# Refining a minibinder against an orchid leucine-rich repeat protein

The target was the R13L1/DRL21-like LRR repeat region domain-containing protein of Dendrobium chrysotoxum, possibly a single domain of it.

Target sequence: MHGIGKLKSLQGLDGFYVMNEIGYKIGELEHMNDLRQLRIKLLENVKDAEEACSAKIYQKRNLMDLSLEWNDIYISNWGPMVEHPSIPETLLNICDPYLDEKVLDNLQPHNSLKQLRIYSFMGARSAIWMNNMNSISNLECIRLEGCLEWQTLPPFGQLPFLKYLLPRDMPKAKLLDNKFHGNGKGCLFPSLKVN

Starting 80-residue minibinder: PPDWSGLPEEEKLRALREEAEELAEEYARRLAEQGKMTYDSGVDYILRLAEFIINNGQRKGLSPEEMAEIIEEEVERLLE

This is the structural model for those sequences.
Amino acid sequence: MHGIGKLKSLQGLDGFYVMNEIGYKIGELEHMNDLRQLRIKLLENVKDAEEACSAKIYQKRNLMDLSLEWNDIYISNWGPMVEHPSIPETLLNICDPYLDEKVLDNLQPHNSLKQLRIYSFMGARSAIWMNNMNSISNLECIRLEGCLEWQTLPPFGQLPFLKYLLPRDMPKAKLLDNKFHGNGKGCLFPSLKVN
Amino acid sequence: PPDWSGLPEEEKLRALREEAEELAEEYARRLAEQGKMTYDSGVDYILRLAEFIINNGQRKGLSPEEMAEIIEEEVERLLE
Repeated sequence: MHGIGKLKSLQGLDGFYVMNEIGYKIGELEHMNDLRQLRIKLLENVKDAEEACSAKIYQKRNLMDLSLEWNDIYISNWGPMVEHPSIPETLLNICDPYLDEKVLDNLQPHNSLKQLRIYSFMGARSAIWMNNMNSISNLECIRLEGCLEWQTLPPFGQLPFLKYLLPRDMPKAKLLDNKFHGNGKGCLFPSLKVN
Repeated sequence: PPDWSGLPEEEKLRALREEAEELAEEYARRLAEQGKMTYDSGVDYILRLAEFIINNGQRKGLSPEEMAEIIEEEVERLLE
């Protein structure tokens, strides 16, 4: 939808598609501060860190459910015969993992957030704010899917209210330690990596 | 690659997406014949692969011709 940022009182947005056209850039979100639910798609089209920052995601004090999605495709099986999903070198060369990392760094949510989904992120490191447990202390559910290059997960086991951590198709992620059982309830990680 | 000389960039991108649809139909049939994927899964996978290449290739400044070559190479690799 062109110019959706004019709907400043909108509380749910289940698909903001980022494009490089006026009215479709991520900055359209700047003044949509009543959002309770937000799904942002095609984050590969965000040009740089400054553009990501212009969305002012941190200012959305009522935001409880955030989905951050690169690439409108689930790519865990880049070849139907591959037992361990990995990104082919040819395709990795056209991604920009460093840009993905900078964009994610600049999409820090407000501490109100309870549910976070990150889909098809191609960076290798976590965002700075994800390693600060005070910044995300109210998270109850974290879903990470198809983040094929992500290596070191934040210490999510320290989050006091976390009930579910649901990784899928994260072949390079380190095995989680035993401290992940936050409130005495947690989701067992499927095996992410063979040592 | 197809002869797109003389076409505006926007028309080249449209032609590229049309080529991706043709490749998806042809190669999904061949993948299904080999028992590697169902036809419908093959079409869906190849179209999503093509869109991944187009979106990231445009960000990297690749030409539509370069993106077409990458799409063809990756789709052919599925039969190997």

In the starting model, the binder's second helix laid Phe52, Ile53 and Asn56 across a largely hydrophobic target patch comprising Ile73, Leu91, Ile94 and Cys95. Around it, binder Tyr45 met target Trp78, while binder Asn55 and Arg59 hydrogen-bonded to target Glu44. The binder's third helix reached target Thr90.

All structures and binding effects here are computational estimates that only experiments could confirm. Each step mutated the incumbent, meaning the best binder design so far.

## 1. E19L

Binder Glu19, in the first helix, had no lasting contact with the target. Predicted binding after E19L was on par with that of the incumbent. The leucine made no steady contact either, which probably explains why trading charge for hydrophobicity mattered little. It was not kept.

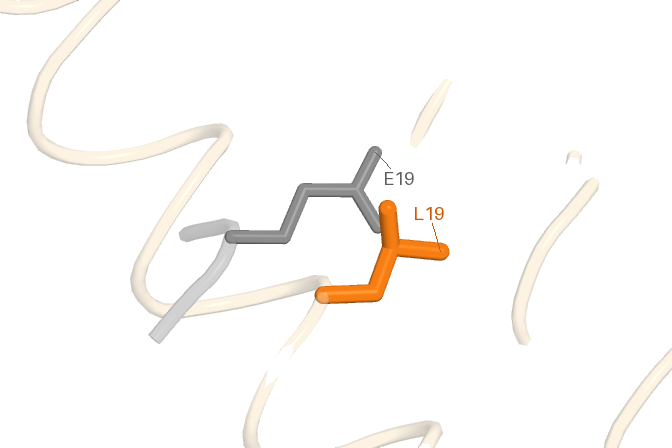
E19L, with no target residue near enough to draw; close-ups show old side chains in gray, new ones in orange and target residues in blue. Only one of the repeated predictions is pictured each time, with dashes for its possible hydrogen bonds; only those that persist from model to model count as bonds in the text.

## 2. E80L

Glu80, the binder's terminal residue, did not steadily engage the target. Computed affinity after E80L was essentially unchanged, and the incumbent stayed. The new leucine found no partner, and although binder Leu78 now touched target Trp78, that contact brought no evident gain.

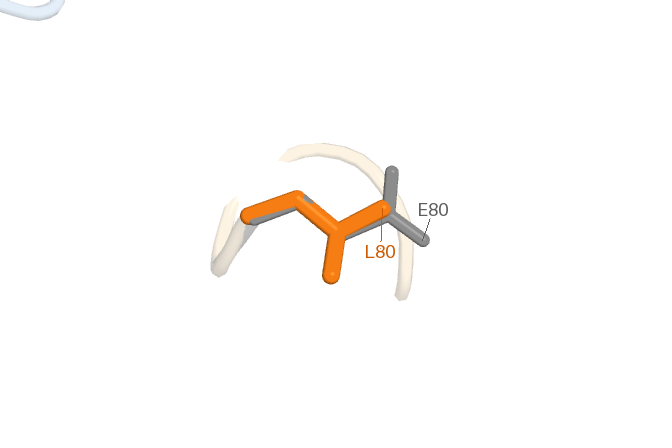
E80L, with the old binder laid onto the new pose and no target residue close enough to draw.

## 3. L49A and R59Y

In the binder's second helix, Leu49 grazed target Ile73 and Leu91, while Arg59 hydrogen-bonded to the backbone of target Glu44 and lay against target Leu99. Swapping in L49A and R59Y was predicted to leave a weaker binder, so both were dropped.

The variant could not be placed reliably on the target. Alanine offers less hydrophobic surface and tyrosine cannot reproduce arginine's hydrogen-bonding geometry, so either mutation could have been responsible.

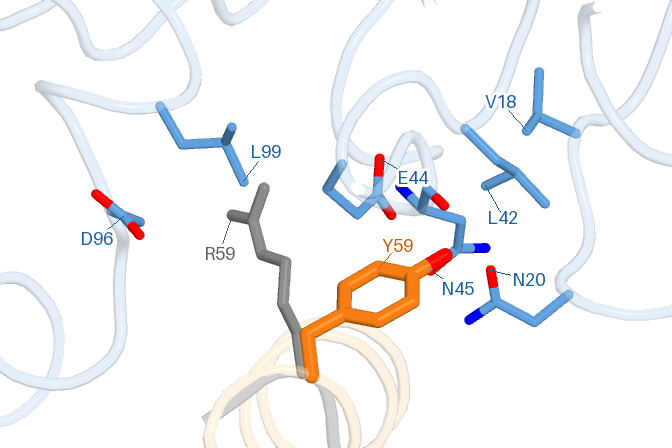
R59Y laid onto the earlier pose, with target residues including Glu44, Asn45, Asp96 and Leu99.

## 4. I53W

Binder Ile53, in the second helix, rested against target Leu91 and Ile94. Carrying I53W, the binder was impaired in modelled binding, and the incumbent stood. No trustworthy bound arrangement emerged. Tryptophan is hydrophobic, but its large ring may have been too bulky against this target helix.

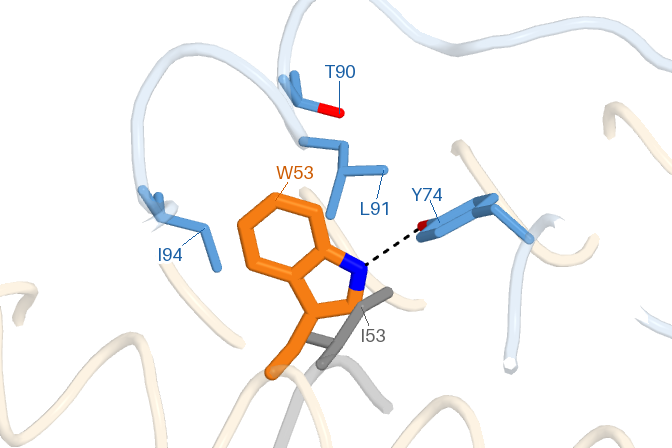
I53W with target Tyr74, Thr90, Leu91 and Ile94.

## 5. R48L

Binder Arg48, also in the second helix, leaned on target Ile73. The computed verdict on R48L was that it was inconsequential, so it was not adopted. The variant's placement was uncertain, but the result suggested that arginine's charge was dispensable at this stage.

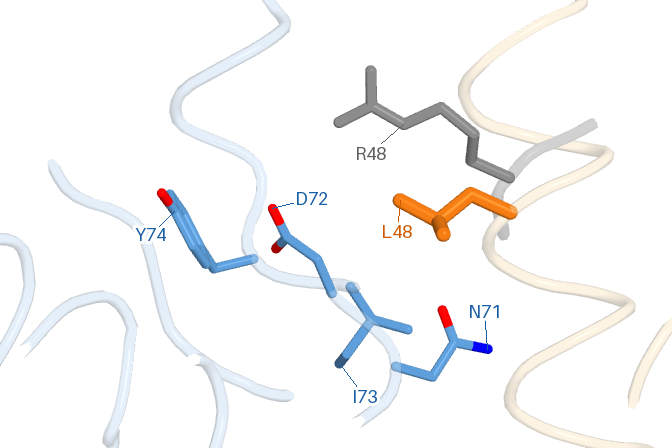
R48L with target Asn71, Asp72, Ile73 and Tyr74.

## 6. E74K

From the third helix, binder Glu74 hydrogen-bonded to target Thr90 and touched target Leu91. The prediction was that the E74K variant might well bind less tightly than the incumbent, and it was discarded. With no dependable model of the complex, one can only infer that a long, positive side chain suited this spot poorly.

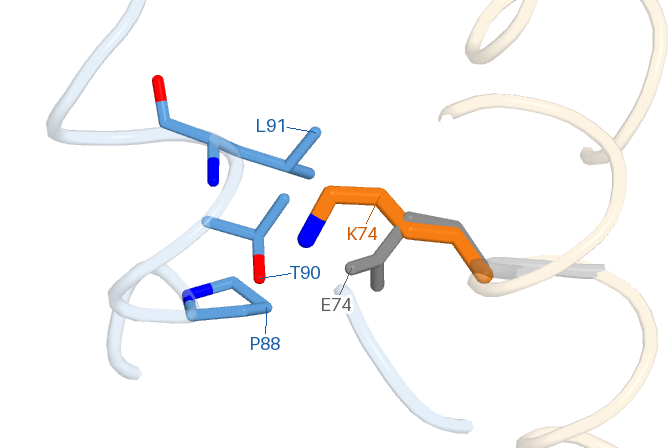
E74K laid onto the earlier pose, with target Pro88, Thr90 and Leu91.

## 7. R48K and N55A

Binder Arg48 contacted target Ile73, and binder Asn55, two turns along the helix, hydrogen-bonded to target Glu44. Predicted binding after R48K and N55A was worse than that of the incumbent, and neither was retained.

The new contacts were unresolved. Since position 48 had tolerated leucine, loss of the asparagine's hydrogen bond was a plausible cause, though N55A was never tried alone.

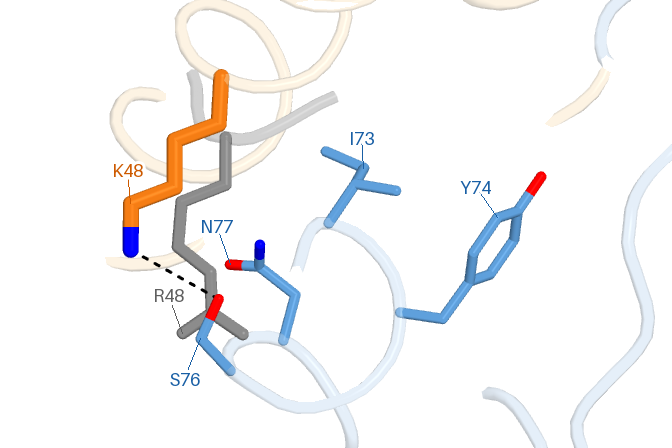
R48K with target Ile73, Tyr74, Ser76 and Asn77.

## 8. Y45N and E73H

Binder Tyr45 lay against target Trp78, and binder Glu73, in the third helix, brushed target Thr90. Modelled affinity after Y45N and E73H was about the same, so the incumbent remained.

The asparagine touched target Asn77 and Trp78, while the histidine still only skimmed target Thr90. Binder Arg48, Asn55 and Arg77 gained contacts with target Asn71, Asn45 and Pro88, respectively. These additions did not translate into a predicted advantage.

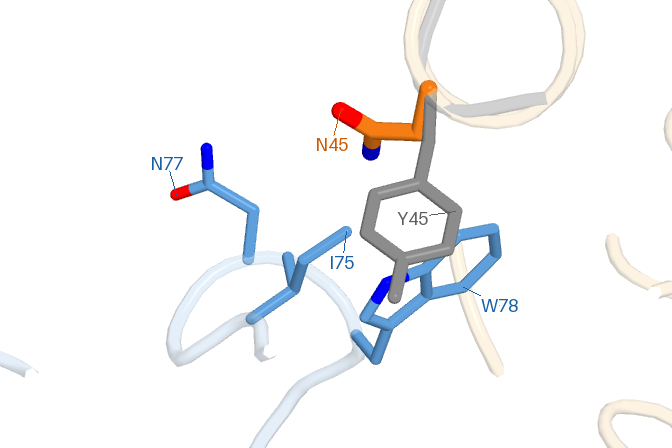
Y45N with target Ile75, Asn77 and Trp78, the old binder laid onto the new pose.

## 9. I53G

Binder Ile53 still sat against target Leu91 and Ile94. Swapping in I53G was predicted to give a stronger binder, which became the incumbent.

Glycine only grazed target Ile94, but binder Asn55 now touched target Asn45, and binder Lys60 hydrogen-bonded to the backbone of target Asn93. Glycine usually costs helix stability, yet removing the side chain may have let the surfaces settle together. That reading also fits the poorer result with tryptophan.

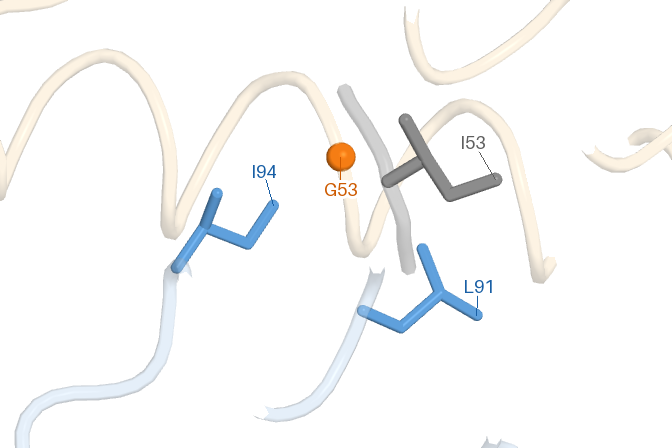
I53G with target Leu91 and Ile94.

## 10. S41M and F52M

In the binder's second helix, Ser41 had no steady partner, whereas Phe52 touched target Asn71, Ile73, Leu91 and Cys95. Carrying S41M and F52M, the binder was improved in predicted binding, and both went forward.

Binder Met41 reached target Trp78, and binder Met52 nestled among target Asn71, Ile87 and Leu91. Binder Arg48 picked up target Asp72 and Ile73, and binder Leu49 met target Pro88, while binder Glu74 lost target Leu91. Flexible, nonpolar methionines may have followed this surface better, but neither could be credited separately.

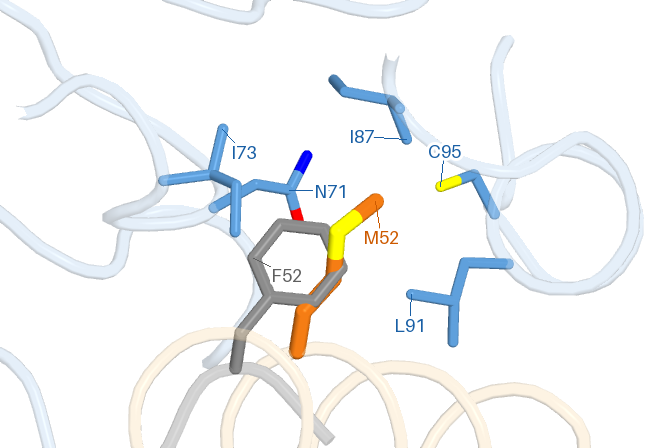
F52M with target Asn71, Ile73, Ile87, Leu91 and Cys95.

## 11. E51K and L79V

Binder Glu51, in the second helix, touched target Leu42 and sat near the likewise negative target Asp72. Binder Leu79, in the third, made no persistent contact. The E51K and L79V pair was computed to be beneficial, and the variant took over as incumbent.

The lysine kept the contact with target Leu42 and formed a salt bridge with target Asp72, while the valine stayed unengaged. Turning repulsion into attraction was the likeliest explanation, although no variant isolated it.

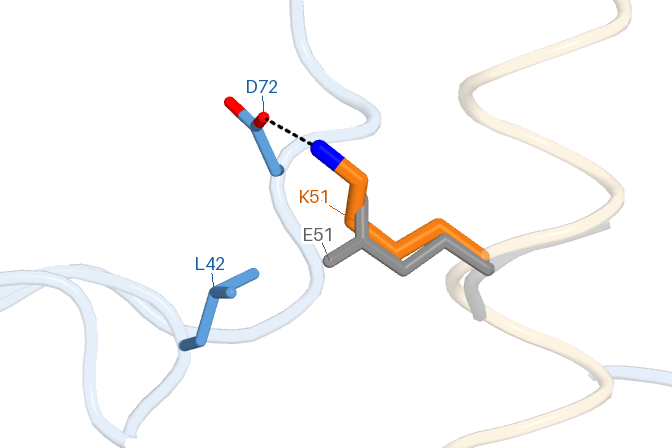
E51K with target Leu42 and Asp72.

## 12. L62F

Binder Leu62, in the loop after the second helix, made glancing contact with target Ile94. Taken alone, L62F gave a variant that, by prediction, might well bind less tightly than the incumbent, and it was set aside. The phenylalanine lay more fully against target Ile94, so the contacts did not explain the loss.

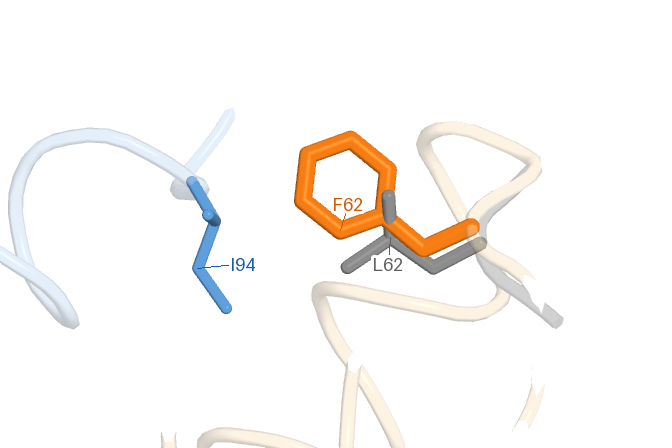
L62F with target Ile94.

## 13. Y45R and L49M

By now binder Tyr45 touched target Ile73 and Trp78, and binder Leu49 touched target Ile73, Pro88 and Leu91. Predicted binding after Y45R and L49M was far worse than that of the incumbent, and both were rejected.

No convincing binding geometry was found. Position 45 had accepted neutral asparagine in an earlier pair, so placing a charge among hydrophobic residues may have mattered more than losing the ring. Reshaping position 49 could also have contributed.

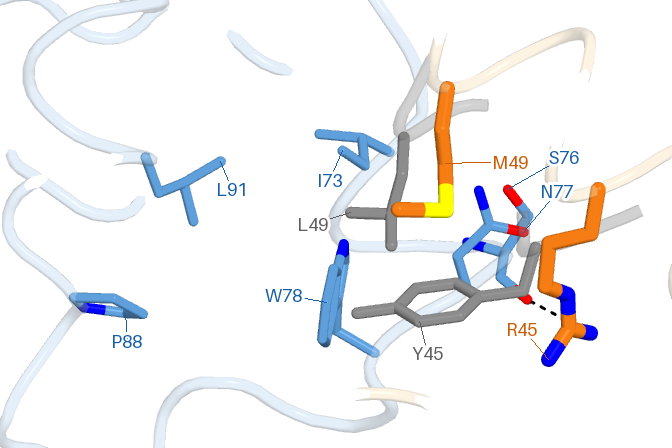
Y45R and L49M with target residues including Ile73, Trp78, Pro88 and Leu91.

## 14. G53K and E74H

Binder Gly53 lightly touched target Leu91 and Ile94, while binder Glu74 lay against target Pro88 and hydrogen-bonded to target Thr90. Computed affinity after G53K and E74H was reduced, leaving the incumbent in place.

The binder sat differently, with its new lysine forming a salt bridge to target Asp72 and its histidine brushing target Asn71. Returning bulk to position 53 may have disfavored the previous fit, though the histidine could have done so too.

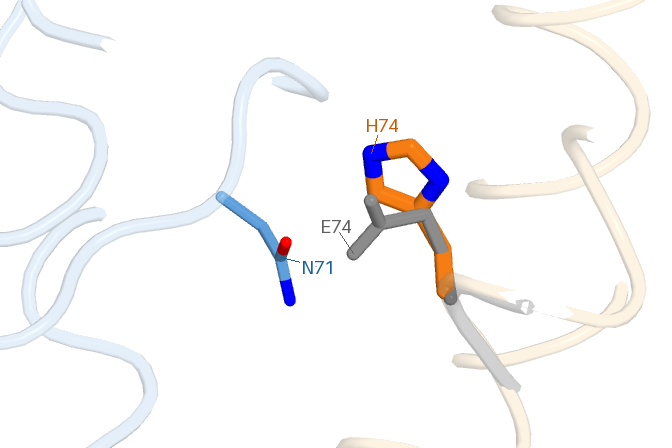
E74H with target Asn71, the old binder laid onto the new pose.

## 15. E74G

Binder Glu74 still contacted target Pro88 and held its hydrogen bond to target Thr90. Swapping in E74G was predicted to make a far stronger binder, and it was kept.

The backbones of binder Gly74 and Ile70 now hydrogen-bonded to target Thr90, against which that isoleucine also rested. Binder Tyr45 gained a hydrogen bond to the backbone of target Pro85, while binder Arg48 lost its packing against target Asp72 and Ile73. Removing the side chain probably let the threonine approach the helix itself, which glutamate, lysine and histidine would all hinder.

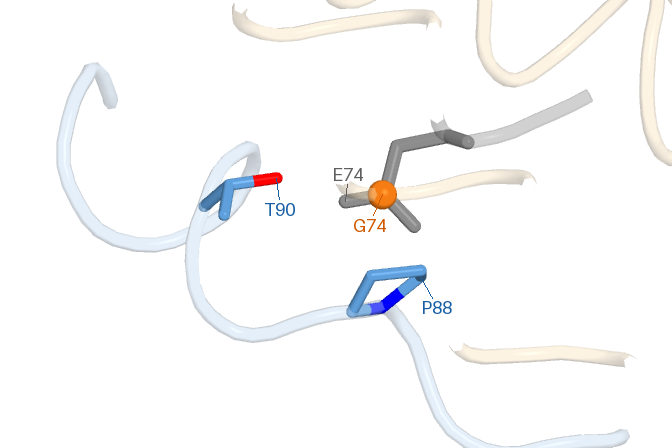
E74G with target Pro88 and Thr90.

## The resulting design and what the target wants

The best design came from step 15 and carried S41M, E51K, F52M, I53G, E74G and L79V. Its predicted binding was far better than that of the starting design, and its interface was modelled with confidence.

Final sequence: PPDWSGLPEEEKLRALREEAEELAEEYARRLAEQGKMTYDMGVDYILRLAKMGINNGQRKGLSPEEMAEIIEEGVERLVE

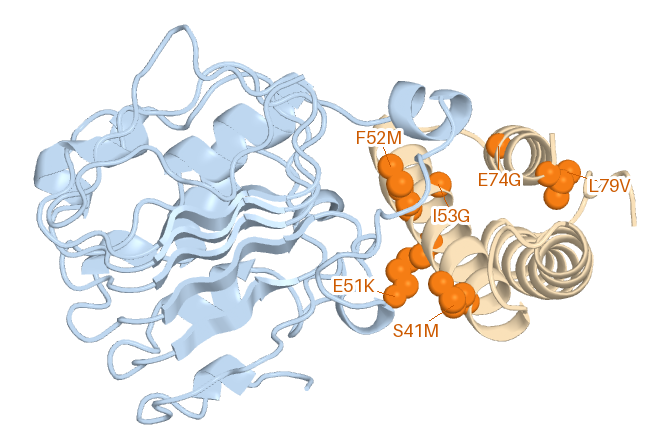
The final complex, with the target pale blue, the binder pale orange and side chains that differ from the start as orange spheres.

The predictions favored a hydrophobic face on the binder's second helix. Binder Met41 and Tyr45 covered target Trp78, while binder Leu49 and Met52 together engaged target Ile73, Ile87, Pro88 and Leu91. From the third helix, binder Ile70 added nonpolar contact with target Leu91 and Ile94.

Around that face they favored complementary polar groups: positive side chains at binder positions 48 and 51 for target Asp72, hydrogen-bond donors at 55 and 59 for target Glu44, and asparagine at 56 for target Asn71. Several of these preferences rested on paired mutations or modelled contacts alone.

The clearest preference was for glycine at binder positions 53 and 74, opposite the target helix bearing Thr90, Leu91 and Ile94. The predictions argued against bulky side chains there, against phenylalanine at binder position 62 and, more tentatively, against a positive charge at 45 or a negative one at 51.